Client: The target is archaemetzincin from unclassified Theionarchaea: MDLIGIIPTGKVWGLILTDIILDVKEEFRKAGKDVSLDILTERPYPIPRLAFDVNLGKYRVEGFLLKGLDIKTEVERIYKISIDKVLILTDVDICDPPNMNGIGYADMTHLFAIVSMYKLQKGASKAVLKERMVKESLHELGHTYGLDHCSKNNCPMSESHSVLEVDQKSSEFCPRCIAELSESGYGEYWGV

The starting nanobody is: EVQLVESGGGLVQPGGSLRLSCAASGFTFSNGVASWVRQAPGKGLEWVSYIFLNTGNSNYADSVKGRFTISRDNSKNTLYLQMNSLRAEDTASYYCARLIVDEGLREVWGQGTLVTVSS

Modelled complex:
Amino acid sequence: MDLIGIIPTGKVWGLILTDIILDVKEEFRKAGKDVSLDILTERPYPIPRLAFDVNLGKYRVEGFLLKGLDIKTEVERIYKISIDKVLILTDVDICDPPNMNGIGYADMTHLFAIVSMYKLQKGASKAVLKERMVKESLHELGHTYGLDHCSKNNCPMSESHSVLEVDQKSSEFCPRCIAELSESGYGEYWGV
Amino acid sequence: EVQLVESGGGLVQPGGSLRLSCAASGFTFSNGVASWVRQAPGKGLEWVSYIFLNTGNSNYADSVKGRFTISRDNSKNTLYLQMNSLRAEDTASYYCARLIVDEGLREVWGQGTLVTVSS
């Protein structure tokens, strides 16, 4: 069972965080993958001010990754925990140039995923925002498990360039992605 | 102000049981990780157990697995360690500890409670 450490940042807190976690866990369970999603912090982590790019008016993902790595490292050291993945949740606009869509990010080391509610929350009820966050969290975590974009619109791995496209896709992994999740491994970038 | 205060230590015979408590104040005790750590006389620190406060997901050092149980009551801001089948080698000062995430990362420790397992 993989441990996914959750780092909420900014104003990502409360019942919506709990609901996102429960729904993400359930969608992985439906796909045959047991995961534990555990909040690593007693309160939301402050938005990293040094990540703000004054020229772009957005927060660079590197700043979140650096803080996420610091938290992961210290939690593992102090508590003797092994954390397989980290999901960082934020409410500020993010970027990873040249990718400027600002909804989500998964790093090339297959350890970190970031999802921002900044664009997803606009005009949304709490229920709609939760659904959007769940779909995007599954998308970015799917990338950390080695999943590529899916050509089917009925899968969270479908590529989304807008909030409208997020709303059109399903939160349920398609059969191809389910098969790939059962074959996913770790250690491509991390030796034992 | 974040504080952790342990209690429940004392003298117990081998094979006996004790329940340690750690009262927390100054923060929400519903999320993050909490732990028990011990230090035997003349020895270094030994990690004993952790618990994720939101899920209850927990683990133990091999030396205590099957004998000790970590738990929490989030409504009372209290962490527990139920210690059964105590052995002389469990004699130690027991501390609760947390990593607090604010603008930095800092460890918060209680003052400890002494457990002595002796005939």

How does it sit?

Consultant: Every structure and outcome here is computed, not measured. Numbering is sequential along each chain, not by an antibody scheme. In CDR1, G32 pairs backbone to backbone with target I39 and T41. CDR2 covers target D38 and nearby hydrophobic residues, while CDR3 lies against the helix carrying target E74 and Y79. Binder V33, S35, W47, Y50 and L99 surround that tyrosine. The best design so far is always our reference.

Client: In CDR2, N54 hydrogen-bonds to target I39's backbone. In CDR3, V101 touches target T41 and Y45, with a backbone hydrogen bond to E42. Is N54F/V101I a stronger or weaker binder?

Consultant: Stronger, by prediction, so it becomes the reference. F54 trades its hydrogen bond for contact with target T18 while still touching I39, and I101 loses the E42 bond but reaches I71. Added nonpolar contact probably helps, though neither mutation can be credited alone.

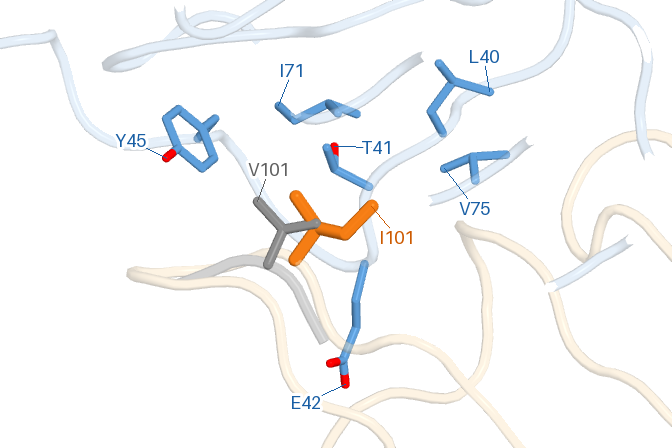
V101I, old side chain gray and new orange, with target residues including T41, Y45 and I71 in blue. The close-ups each come from a single predicted structure, whose polar contacts are dashed; the description keeps to bonds found in a majority of the models.

Client: S58 in CDR2 has no lasting target contact. Is the effect of S58T on affinity positive, negative or null?

Consultant: Negative, as modelled. T58 has none either. Elsewhere, binder R98 gains a salt bridge to target E42, while the G32 bond to target T41 and the L105 contact with target D70 disappear. Nothing local explains this.

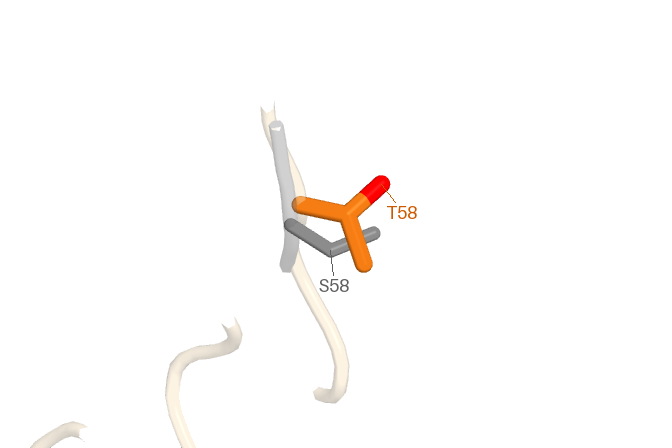
S58T, with no target residue close enough to draw.

Client: F52 in CDR2 rests against target L3, D38, L40 and I81. How does F52I bind compared with the reference?

Consultant: It is predicted to bind far more weakly. No reliable placement emerges; presumably isoleucine cannot span the patch the ring covers.

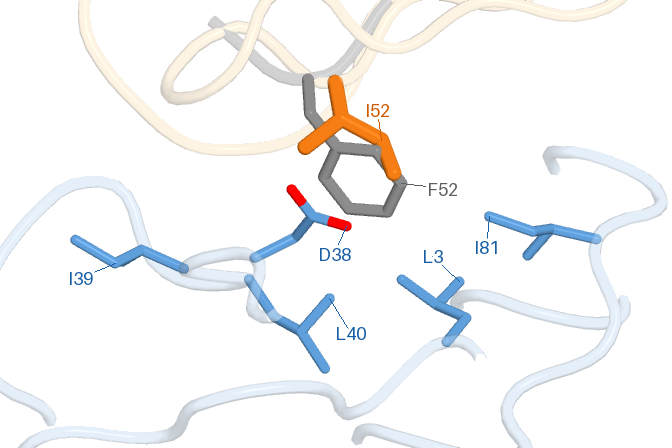
F52I beside target L3, D38, L40 and I81.

Client: In CDR2, Y50 touches target Y79 and I81, and T55 hydrogen-bonds to target D38. Does Y50L/T55F improve binding, or is it a liability?

Consultant: Neither; it is predicted to be about neutral, so the reference stays. L50 keeps only target I81, while F55 leaves D38 for target T18, I21 and L22. Gains and losses may cancel.

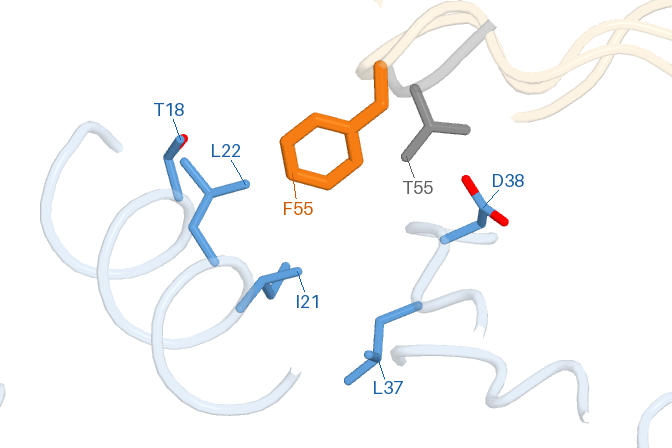
T55F near target T18, I21, L22 and D38.

Client: N31 in CDR1 contacts target W13, I39 and E42; L99 in CDR3 nestles among target E74, V75, I78 and Y79. Is N31V/L99F stronger or weaker?

Consultant: Much weaker, in the prediction, with no trustworthy bound arrangement. Valine's branching or phenylalanine's bulk could be responsible.

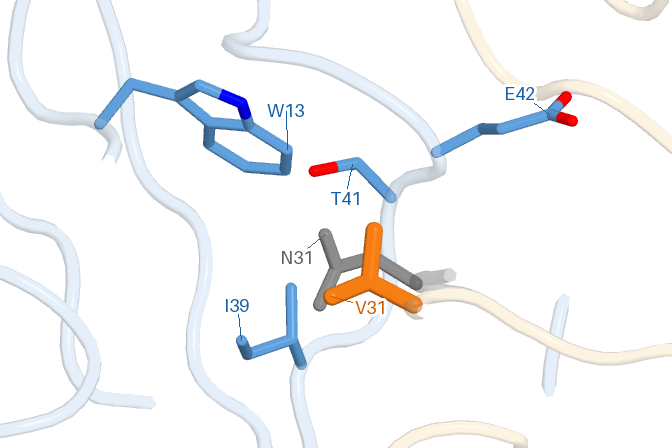
N31V near target W13, I39 and E42.

Client: G32 makes that backbone pairing with target I39 and T41. What is the effect of G32R?

Consultant: Strongly negative for computed affinity, and the binder's position becomes uncertain. Backbones this close probably leave little room for a side chain.

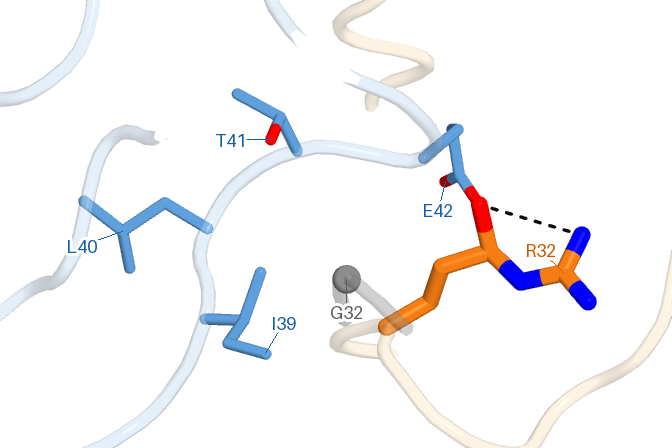
G32R beside target I39, L40, T41 and E42.

Client: D102 in CDR3 only grazes target R43, Y45 and P46. How does D102L compare?

Consultant: It is expected to bind more weakly. L102 lies against target R43 and P46 and makes a backbone hydrogen bond to E42, which binder F27 stops touching. Removing a negative charge near R43 may outweigh the added contact.

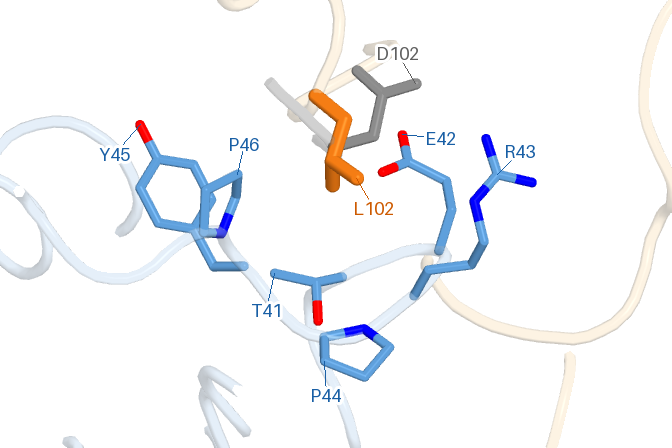
D102L near target E42, R43, Y45 and P46.

Client: G32P/I101T changes the pairing glycine and the CDR3 residue touching target T41, Y45 and I71. Improvement or liability?

Consultant: A severe predicted liability, with no dependable complex to inspect. Proline lacks the backbone NH that pairing can use, and threonine is less hydrophobic than isoleucine; either could hurt.

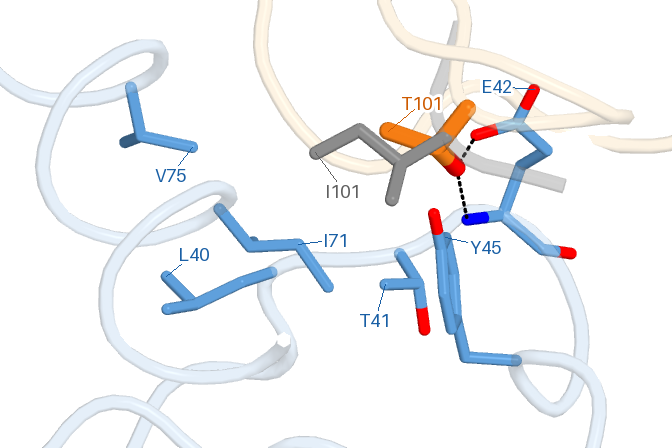
I101T among target T41, Y45 and I71.

Client: L105 in CDR3 currently touches target D70 and E74. Is L105F stronger or weaker?

Consultant: Stronger, as modelled, and it becomes the reference. F105 keeps both and adds target I71, while binder V33 gains target I81. The broader ring probably covers the helix surface better.

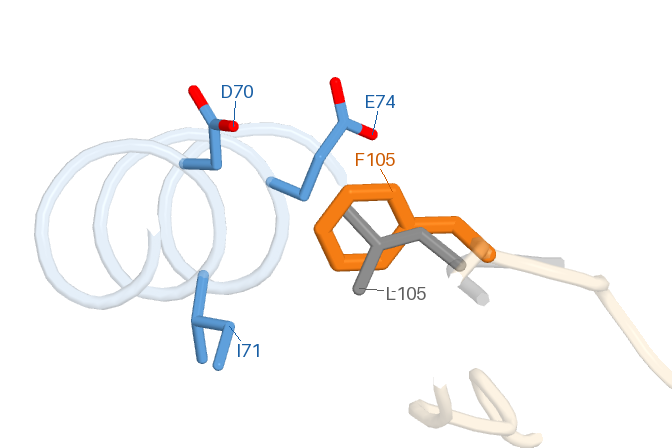
L105F against target D70, I71 and E74.

Client: Y50 meets target Y79 and I81, and L99 meets target E74, V75, I78 and Y79. What does Y50W/L99M do to affinity?

Consultant: The predicted effect is strongly negative. M99 keeps leucine's contacts, but W50 holds only target I81, and framework W47 no longer leans on target Y79. Tryptophan may disturb the enclosure around that tyrosine, though methionine could contribute.

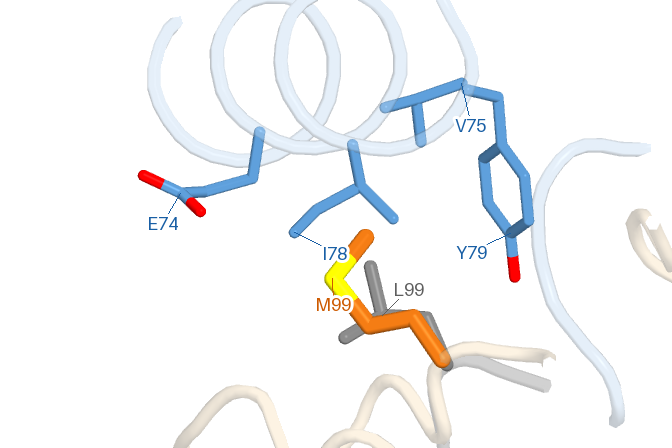
L99M against target E74, V75, I78 and Y79.

Client: F52 covers the patch around target L40, and N57, also in CDR2, hydrogen-bonds to target S36 and D38. How does F52V/N57L bind?

Consultant: Far more weakly than the reference, by prediction, without a convincing placement. Losing the ring echoes F52I, and leucine's side chain cannot make asparagine's hydrogen bonds.

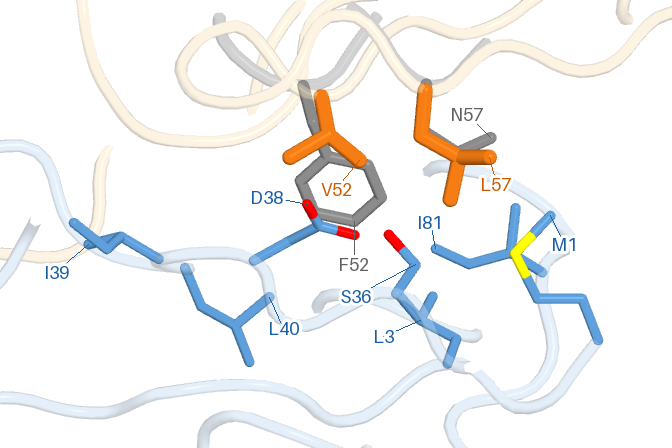
F52V/N57L near target L3, S36, D38, L40 and I81.

Client: N31 touches target W13, I39 and E42, next to G32's backbone pairing. Does N31L/G32N help, or is it a liability?

Consultant: A large liability, as computed. L31 keeps only target I39. N32 touches target T41 and E42, but the pairing is gone, and binder W47 releases target Y79. Every G32 replacement tried has fared badly, suggesting the site needs glycine.

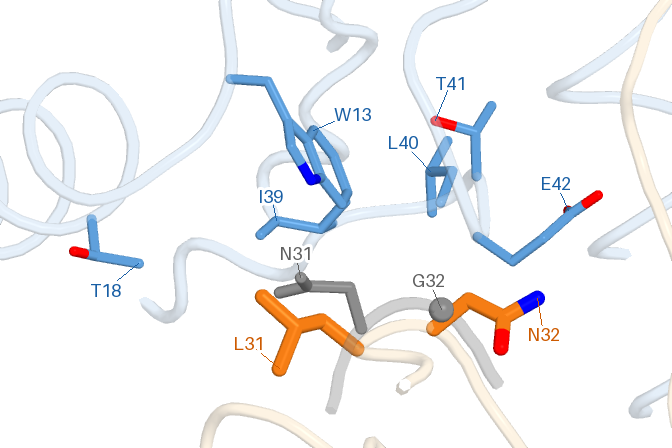
N31L/G32N near target W13, I39, T41 and E42.

Client: L99 sits against the target helix, and D102 brushes target Y45 and P46. Is L99F/D102L stronger or weaker?

Consultant: Predicted to be much weaker. F99 loses target E74 and V75, although L102 contacts target R43, Y45 and P46. D102L was already unfavorable alone, and a poorly fitting ring may add to that.

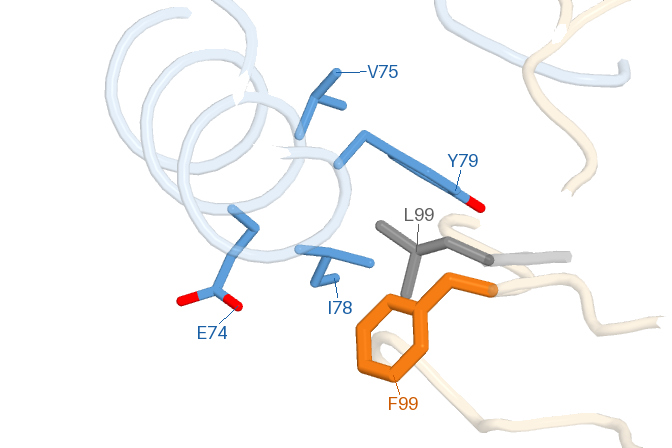
L99F beside target E74, V75, I78 and Y79.

Client: N31 contacts target W13, I39 and E42, and I100 in CDR3 also touches E42. Is the effect of N31F/I100L positive, negative or null?

Consultant: Positive for modelled affinity, making this variant the reference. F31 keeps target W13 and I39 and exchanges E42 for T18; L100 still touches E42. An aromatic ring plausibly suits this largely nonpolar patch, but the mutations are not separated.

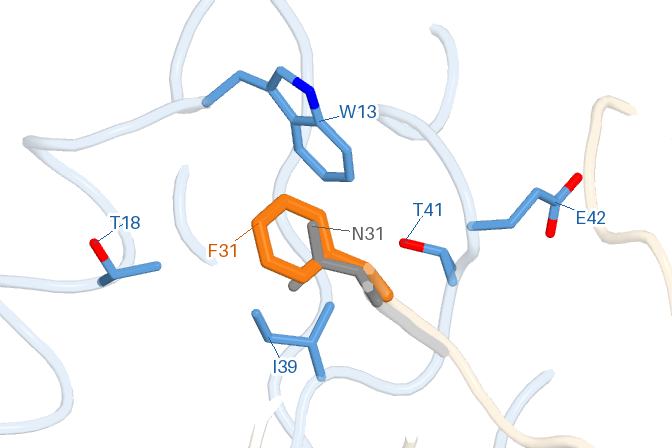
N31F near target W13, T18 and I39.

Client: I101 touches target T41, Y45 and I71, and now has a backbone hydrogen bond to E42. How does I101L compare?

Consultant: It is expected to bind more weakly. L101 loses only target I71, suggesting that where the side chain branches matters here.

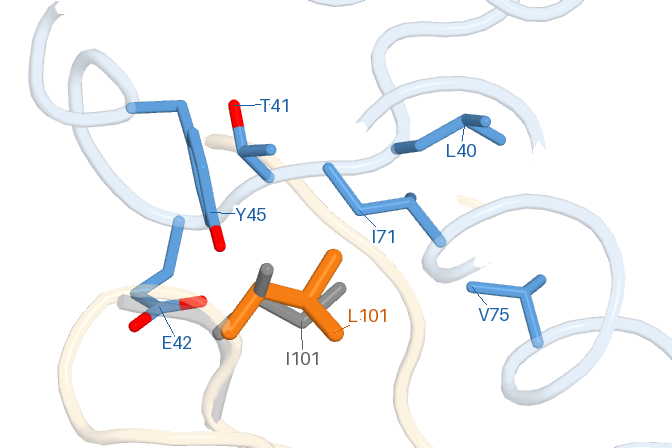
I101L among target T41, Y45 and I71.

Client: L99 still meets target E74, V75, I78 and Y79. Does L99F alone improve binding, or is it a liability?

Consultant: It's a major predicted liability. F99 loses target V75, and binder V33 and W47 lose their hydrogen bonds to target Y79. The ring seems too bulky, unsettling its neighbors.

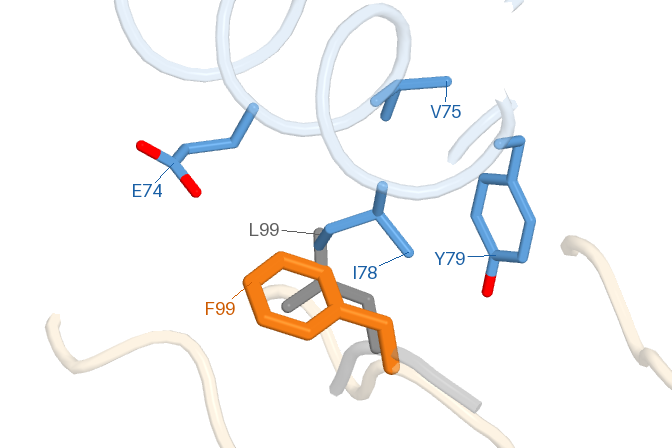
L99F against target E74, V75, I78 and Y79.

Client: Which design is best overall?

Consultant: N31F/N54F/I100L/V101I/L105F, predicted to bind far better than the start, with a confidently modelled interface: EVQLVESGGGLVQPGGSLRLSCAASGFTFSFGVASWVRQAPGKGLEWVSYIFLFTGNSNYADSVKGRFTISRDNSKNTLYLQMNSLRAEDTASYYCARLLIDEGFREVWGQGTLVTVSS

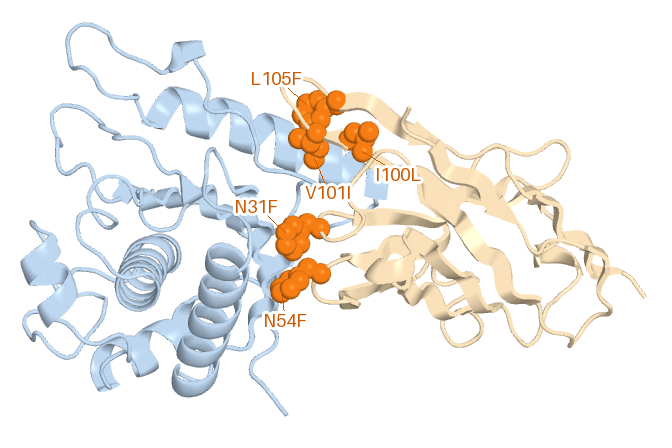
The whole final complex, target pale blue and binder pale orange, with side chains that differ from the start as orange spheres.

Client: What does this target want from a binder?

Consultant: The predictions favor a preserved core: glycine at 32 for backbone pairing, phenylalanine at 52 over target L3, L40 and I81, and leucine at 99, joining V33, W47 and Y50 around target Y79. The best design also keeps polar partners: T55 and N57 for target D38, and acidic D102, E103 and E107 for target R43, R49 and R77.

Around that core, they favor phenylalanine at 105 and isoleucine at 101, both reaching target I71. Phenylalanines at 31 and 54, near target T18, also look useful, though each arrived with another mutation. They argue against replacing G32, swapping F52 for a smaller aliphatic residue, putting phenylalanine at 99, or introducing leucine at 101 or 102. Even S58T, without direct contact, is disfavored.